Antibody Fv variants against a bacterial pathogenicity locus protein

The target is the bacterial Pathogenicity locus protein: MSKPVKHPLTIIPGVGKSIAQDLIHIGIHQVSDLSDKNPEELYQISNKYAGVIQDRCLLYVFRCAVYFAQTTQPQPELLKWWNWKD

The starting Fv, with its heavy chain (HC) and light chain (LC) each numbered sequentially, is: VH: EVQLVQSGAEVKKPGASVKVSCKASGYEFRFYLMHWVRQAPGQGLEWIGGIIPIFGTPKYRQKFQGRVTMTADTSTSTVYMELSSLRSEDTAVYYCARGRIRPSKPLSRDLAVVWGQGTLVTVSS VL: DVQVTQSPSSLSASVGDRVTITCRSSQSLLDGLGYNWLSWYLHKPGKAPQLLIYEASNRASGVPDRFSGSGSGTDFTLTISSLQPEDFATYYCMQHLNGIGTFGQGTKVEIK

Backbone model:
């Protein structure tokens, strides 16, 4: 059995196909695009494009994603998106 | 109604800089990509770069990297494009355009690409 | 940056003709999520460019049915099924993979 081709953004912990689509739609096309982003702003524009206020877990995933993009040797506990909750 | 109103024509000498403004109205300015595109006389369209105002970090075509700066001022709903070290081949009409390039969600609105009226920049010795 | 090349550079046609314009990309515009990052624009002198087709094959709002887009990956086609007087213009493909845009050189459609 072969695995389907994956978008480069899906290497980010907590980012599957659905969240990768959300990121592309708001202008994030590759992991390095996240290095200078504010997770709250990512969440705001994502909510705008979705037309609803999405579950806050998405914000936690975005916090983790930005950390992942900024860090060459990330701490394993900080790659668990649920550890970025309020 | 979505409108993009650009600053007026400019005449510049080689080596100078020009800063073109694009004032937006009729939508939530900070959430939508703003493109800059130019057309030199007798030439095709050329994409320069784009900025999503809420992020503040633009992307540029490599050809313009180092000569172009795009900024967004959310308090005035205005995007600026500054091009430095001007040459005669930079003579063109410069357009801003609002676009949403990828409406892939089921609830996405139709793409709307709204263009400014254009700003003629003439670079002459 | 990804390059796109149009063919032909110009063509002459009569009202009612079927017109086909091709666009070839230096690398695949199909991403791992199944999107083709290719759009088509119409541009007339003295007017702002008008979006015709996005994501290779979707007509933009208000664009007549005679305009259609097809293709995937590196090879794309814009077709005008029956050319109308208002369709004499210059047509551009544009790729926007990874947030960096590039226009093709344009195809001028002239009256025969």
């Amino acid at each position: 059995m072969s695995k389907p081709v994956k978008h480069p953004l899906t290497i980010i912990p907590g980012v599957g196909k659905s969240i990768a689509q959300d990121l592309i739609h708001i202008g994030i096309h590759q992991v390095s695009d996240l290095s200078d982003k504010n997770p709250e702003e990512l969440y705001q524009i994502s909510n705008k494009y979705a037309g609803v206020i999405q579950d806050r877990c998405l914000l936690y995933v975005f916090r983790c994603a930005v950390y992942f993009a900024q860090t060459t040797q990330p701490q394993p506990e900080l790659l668990k998106w649920w550890n970025w909750k309020d | 109604e979505v409108q993009l109103v650009q600053s007026g024509a400019e005449v510049k000498k080689p080596g100078a800089s020009v800063k073109v403004s694009c004032k937006a109205s009729g939508y939530e300015f900070r959430f939508y990509l703003m493109h800059w595109v130019r057309q030199a006389p007798g030439q095709g369209l050329e994409w320069i770069g784009g900025i999503i105002p809420i992020f503040g970090t633009p992307k540029y075509r490599q050809k313009f990297q180092g000569r172009v700066t795009m900024t967004a001022d959310t308090s005035t709903s205005t995007v600026y494009m500054e091009l430095s070290s001007l040459r005669s081949e930079d003579t063109a009409v410069y357009y801003c355009a609002r676009g949403r390039i990828r409406p892939s969600k089921p609830l996405s609105r139709d793409l709307a690409v709204v263009w400014g009226q254009g700003t003629l920049v003439t670079v002459s010795s | 940056d990804v390059q796109v090349t149009q063919s032909p550079s110009s063509l002459s046609a009569s009202v009612g003709d079927r017109v086909t314009i091709t666009c070839r990309s230096s690398q695949s515009l199909l991403d791992g999520l199944g999107y083709n990052w290719l759009s088509w624009y119409l541009h007339k002198p003295g007017k702002a460019p008008q979006l015709l087709i996005y994501e290779a094959s979707n007509r933009a709002s208000g664009v007549p049915d005679r305009f259609s887009g097809s293709g995937s990956g590196t090879d794309f086609t814009l077709t005008i099924s029956s050319l109308q007087p208002e369709d004499f213009a210059t047509y551009y493909c544009m790729q926007h993979l990874n947030g960096i845009g590039t226009f093709g050189q344009g195809t001028k459609v002239e009256i025969k």

All structures and effects on binding here are computed predictions, presumably reasonable but not measured.

1. My guess from the modelling is that HC F31M with HC F55P greatly weakens binding. In the starting design, our baseline, HC Phe31 in CDR-H1 lies against target Gln44, Ile45 and Lys48 and makes a backbone hydrogen bond to Tyr49. HC Phe55 in CDR-H2 covers target Lys37, Glu41, Leu42 and Ile45. The variant cannot be placed reliably on the target. Flexible methionine and compact proline are probably poor substitutes for two rings flanking target Ile45, though I cannot divide the blame between them.

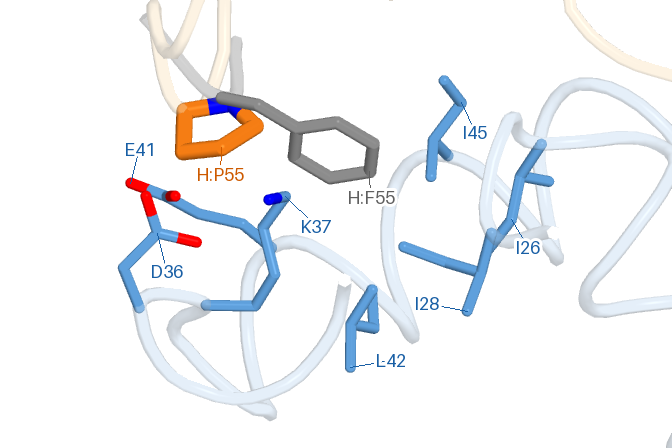
HC F55P laid onto the baseline pose near target Lys37, Glu41, Leu42 and Ile45, with the old side chain gray, the new one orange and target residues blue. Dashes in these pictures mark polar contacts in a single prediction; the description keeps to bonds found in a majority of the models.

2. For the HC F31Y variant, the predicted strength of binding shrinks, so phenylalanine stays. Tyrosine keeps the same packing against target Gln44, Ile45 and Lys48 and the same backbone hydrogen bond to Tyr49, so the contacts do not explain the loss. Perhaps the added hydroxyl gives up some water without finding a partner.

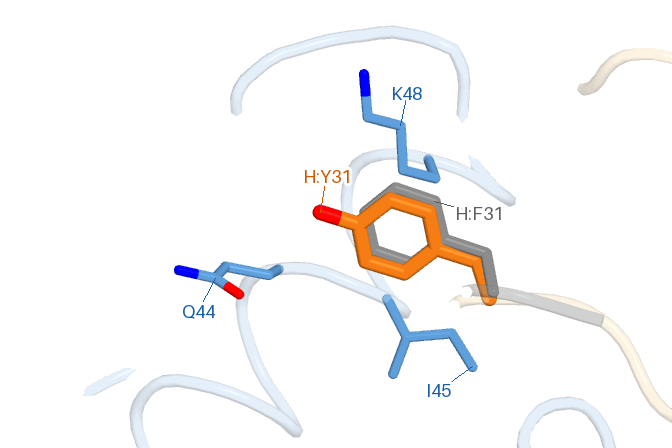
HC F31Y beside target Gln44, Ile45 and Lys48.

3. LC L33N is expected to leave the Fv binding much less tightly. In the baseline, this CDR-L1 leucine nestles among target His7, Lys17, Ala20, Gln21 and Ile24, whereas with asparagine no convincing complex emerges. The two side chains are similar in size, so I suspect polarity: an amide is a poor match for alanine, isoleucine and the aliphatic stems of their neighbours. The leucine is kept.

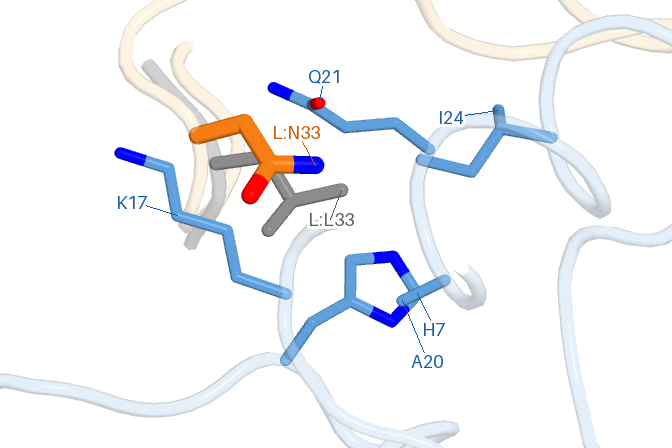
LC L33N laid onto the baseline pose among target His7, Lys17, Ala20, Gln21 and Ile24.

4. Predicted engagement of the target wanes with HC T57N and LC N98L, and neither is carried forward. In CDR-H2, asparagine preserves the threonine's hydrogen bond to target Asp36. In CDR-L3, leucine rests against target His29, which the original asparagine only grazes. Nothing in these contacts accounts for the decline, but a fuller contact evidently need not make a better design.

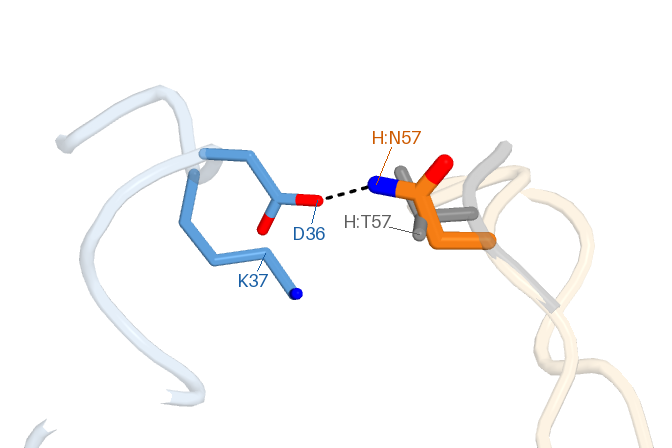
HC T57N beside target Asp36 and Lys37.

5. I expect LC G99D to weaken binding severely, and the baseline stands. This CDR-L3 glycine only brushes target His29, and with aspartate the binding mode becomes uncertain. The mutation adds both bulk and charge and restricts the backbone, so this step alone cannot tell us which matters.

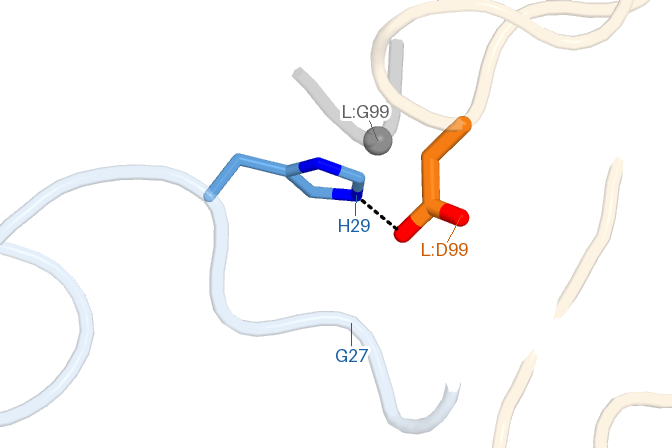
LC G99D near target Gly27 and His29.

6. For the LC G99A variant, computed binding strength also falls steeply. The glycine's light touch on target His29 again gives way to a complex with no dependable pose. Since a methyl group is enough, charge is unlikely to be the main problem with aspartate. I infer that there is no room for a side chain, or that the loop needs backbone angles that favor glycine, which stays.

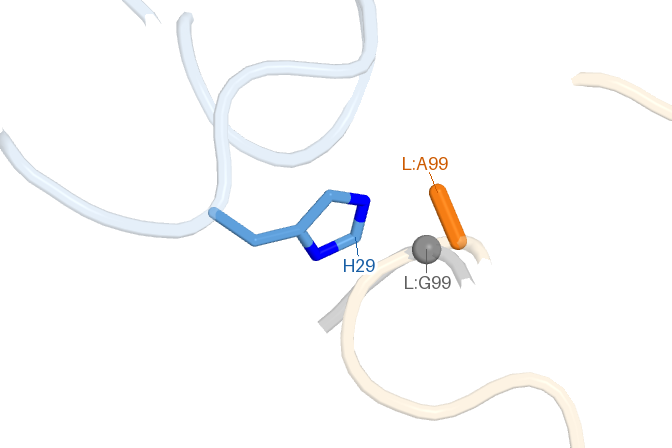
LC G99A next to target His29.

7. HC I101W with HC L111N is predicted to leave the Fv binding more tightly, and the pair enters the baseline. Both sit in CDR-H3. HC Ile101 has no persistent contact, while tryptophan reaches target Lys48 and Tyr49, and HC Tyr32 loses its packing on that tyrosine. A broad indole suits a lysine stem and an aromatic ring, which makes it a tempting explanation. However, although neither residue at HC 111 contacts the target steadily, the asparagine could be helping through the shape of the loop.

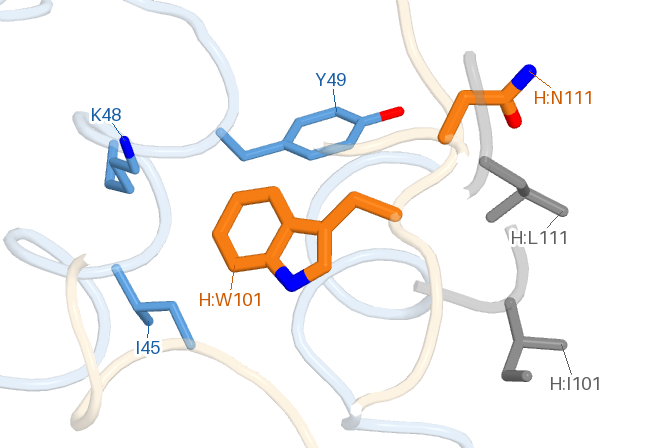
HC I101W and HC L111N with target Ile45, Lys48 and Tyr49, the previous binder laid onto the new pose.

8. Modelled engagement drops sharply with HC R30F and LC N98I, so both are discarded. In the baseline, HC Arg30 in CDR-H1 hydrogen bonds to target Gln44, and LC Asn98 skims target His29. The variant has no trustworthy pose, but a phenyl ring cannot supply that side-chain bond. This is also the second unfavorable pair with a hydrophobic residue at LC 98, though neither isolates it.

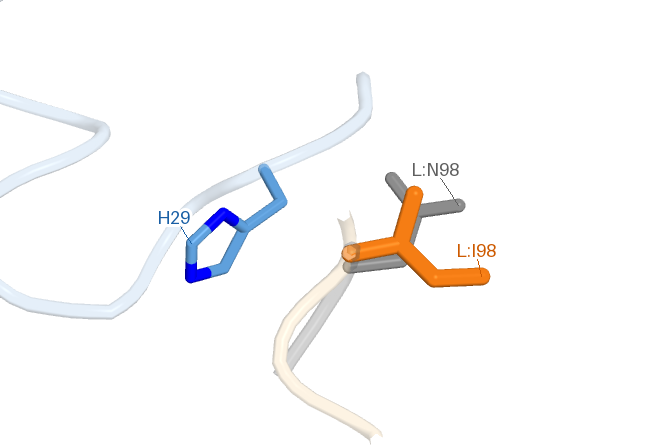
LC N98I next to target His29.

9. My reading of the prediction is that HC F55Y with LC D31S weakens binding drastically, leaving the baseline as it is. HC Phe55 occupies the patch formed by target Lys37, Glu41, Leu42 and Ile45, and LC Asp31 in CDR-L1 leans on target His7. The variant's placement is too uncertain to assign new contacts. A hydroxyl may be unwelcome beside the leucine and isoleucine, or the shorter, neutral serine may lose a useful contact with the histidine.

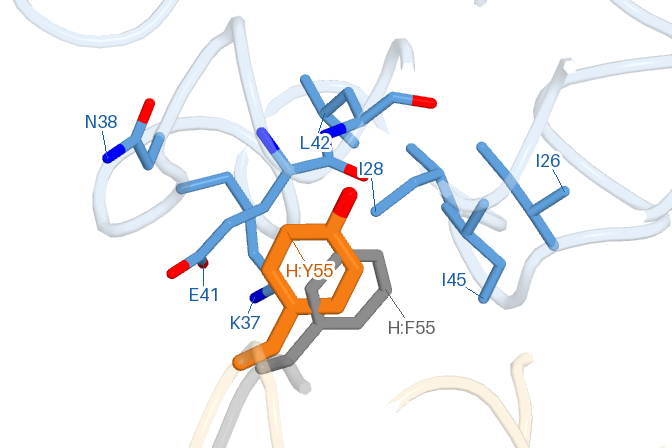
HC F55Y laid onto the baseline pose near target Lys37, Glu41, Leu42 and Ile45.

10. For the variant with HC W101I and HC R102G, predicted binding strength grows, giving a new baseline. The tryptophan lay against target Lys48 and Tyr49, while the restored isoleucine meets Ile26 and Tyr49. HC Arg102 also lay on target Tyr49, while glycine just skirts Ile24 and His25. Elsewhere, HC Pro103 gains packing on target Ile24, HC Ile54 reaches target Ile45, and LC Gly99 forms a backbone hydrogen bond to target His29, although LC Tyr35 stops packing on target Gln21. Isoleucine at HC 101 had no steady contact originally, so I suspect that glycine lets CDR-H3 settle differently, though it is not tested alone.

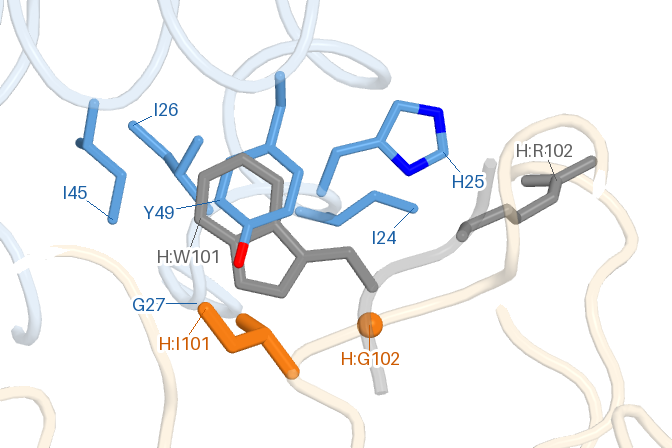
HC W101I and HC R102G with target Ile24, His25, Ile26 and Tyr49, the previous binder laid onto the new pose.

11. HC F55Q with LC D31W is expected to leave the Fv binding far less tightly, and neither is kept. The baseline has HC Phe55 on the patch around target Leu42 and Ile45, and LC Asp31 on target His7, but the variant finds no well-defined position. Glutamine would offer a polar amide to a greasy surface, and tryptophan may crowd the histidine. As in step 9, the two effects cannot be separated.

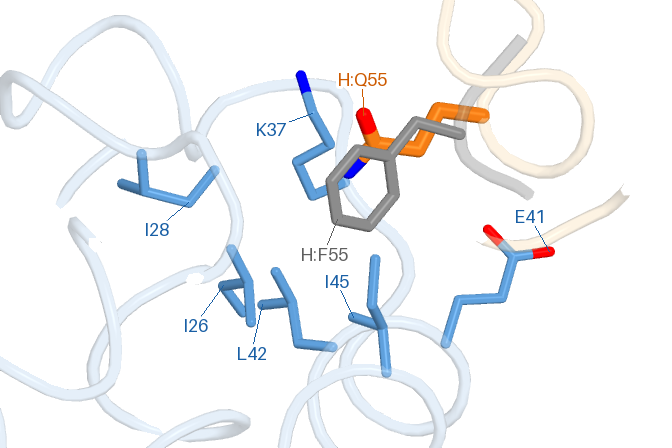
HC F55Q laid onto the baseline pose near target Lys37, Glu41, Leu42 and Ile45.

12. Computed engagement of the target wanes with HC P103L, so proline remains. This CDR-H3 proline sits against target Ile24 and makes a backbone hydrogen bond to His25. Leucine, though larger, hardly reaches either, and the bond from LC Gly99 to target His29 disappears too. The proline ring probably holds the loop in a shape that supports these contacts.

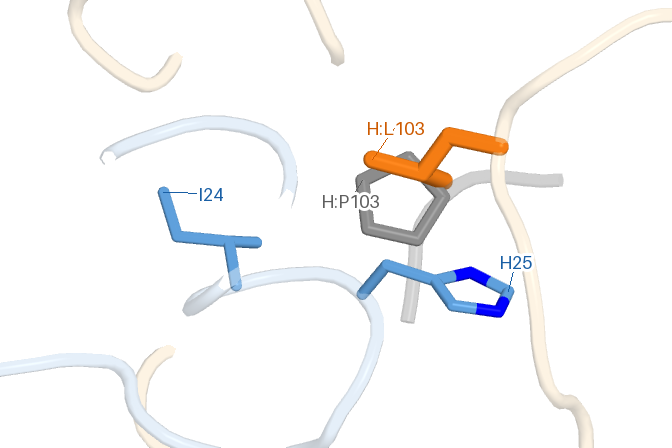
HC P103L beside target Ile24 and His25.

13. My expectation is that HC R109E strengthens binding, and it joins the baseline. The CDR-H3 arginine has no lasting contact, while glutamate comes just within reach of target Lys48. HC Ile101 and HC Pro103 both gain packing on target His25, and LC Tyr35 recovers its packing on target Gln21. Reversing the charge near a lysine plausibly turns repulsion into attraction, which needs no close contact and could help the loop seat itself.

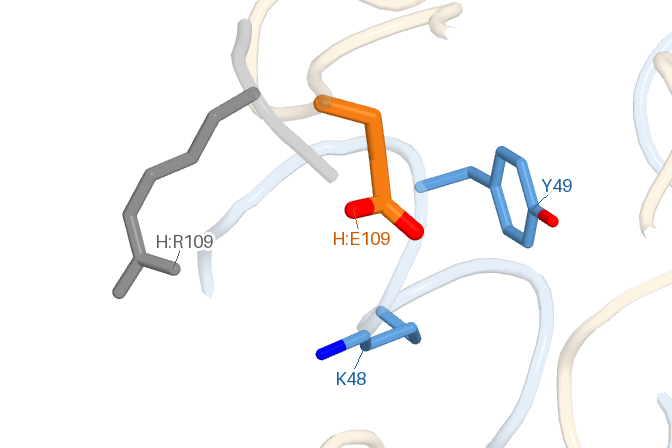
HC R109E near target Lys48 and Tyr49, the previous binder laid onto the new pose.

14. For the variant with HC F31E and LC G32M, modelled binding strength shrinks dramatically, and the baseline holds. HC Phe31 covers target Gln44, Ile45 and Lys48, while LC Gly32 in CDR-L1 passes lightly over target Val5, Lys6 and His7. No reliable arrangement emerges for the variant. Glutamate would put a charge against target Ile45, and methionine could crowd the target's N-terminal loop; either might be responsible.

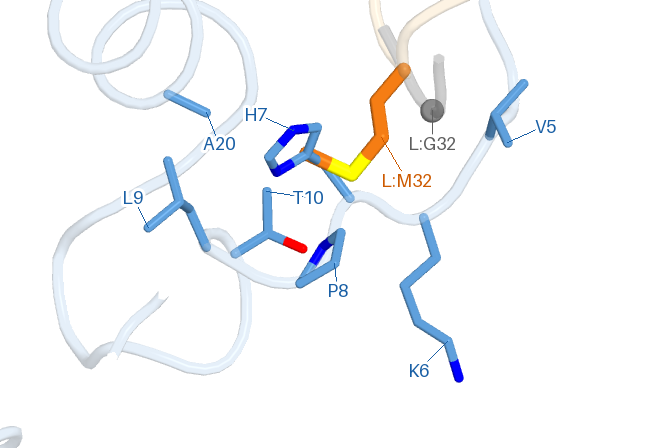
LC G32M laid onto the baseline pose near target Val5, Lys6 and His7.

15. HC S108G is predicted to leave the Fv binding about as tightly as before, so serine is retained. This CDR-H3 serine hydrogen bonds to the backbone of target Lys48, whereas glycine bonds main chain to main chain with target Tyr49. It looks like a roughly even exchange.

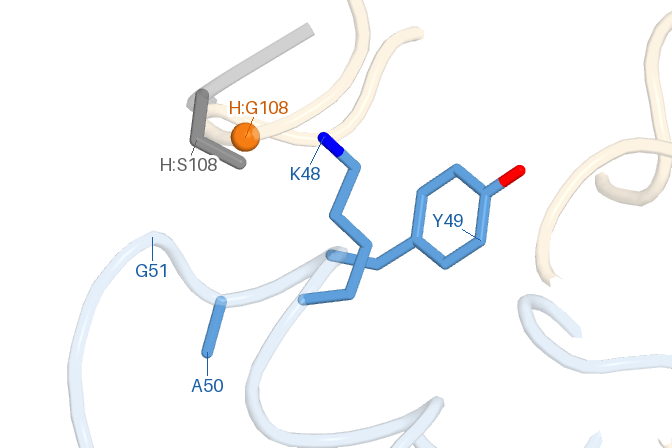
HC S108G beside target Lys48, Tyr49, Ala50 and Gly51.

The best design overall is the baseline from step 13: VH: EVQLVQSGAEVKKPGASVKVSCKASGYEFRFYLMHWVRQAPGQGLEWIGGIIPIFGTPKYRQKFQGRVTMTADTSTSTVYMELSSLRSEDTAVYYCARGRIGPSKPLSEDNAVVWGQGTLVTVSS VL: DVQVTQSPSSLSASVGDRVTITCRSSQSLLDGLGYNWLSWYLHKPGKAPQLLIYEASNRASGVPDRFSGSGSGTDFTLTISSLQPEDFATYYCMQHLNGIGTFGQGTKVEIK

It differs from the start by HC R102G, HC R109E and HC L111N, all in CDR-H3. It is predicted to bind far better, and its interface is modelled with confidence.

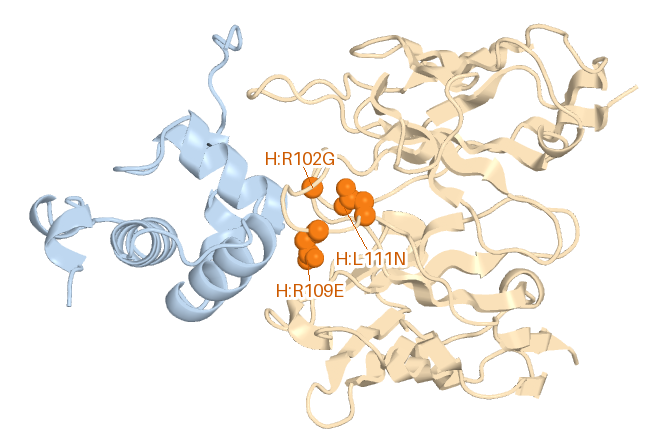
The final complex, with the target pale blue, the binder pale orange and side chains that differ from the start as orange spheres.

Against this target, the predictions favor hydrophobic cover for two patches. Phenylalanines at HC 31 and HC 55 flank target Ile45, while LC Leu33, LC Tyr35 and LC Trp37 gather around target Ile24. Single mutations support HC Phe31 and LC Leu33, whereas the case for HC Phe55 rests on paired ones. Polar contacts complete the modelled interface: salt bridges from HC Glu28 to target Lys48 and from HC Lys59 to target Asp33, and hydrogen bonds from HC Arg30 to target Gln44 and from HC Thr57 to target Asp36.

In CDR-H3, the predictions favor isoleucine, glycine and proline at HC 101 to 103, lying along target Ile24 to Ile26, and glutamate over arginine at HC 109 near target Lys48. HC 108 accepts serine or glycine. They argue against a hydroxyl on HC Phe31, a polar replacement for LC Leu33 or probably HC Phe55, leucine in place of HC Pro103, and even a small side chain at LC Gly99.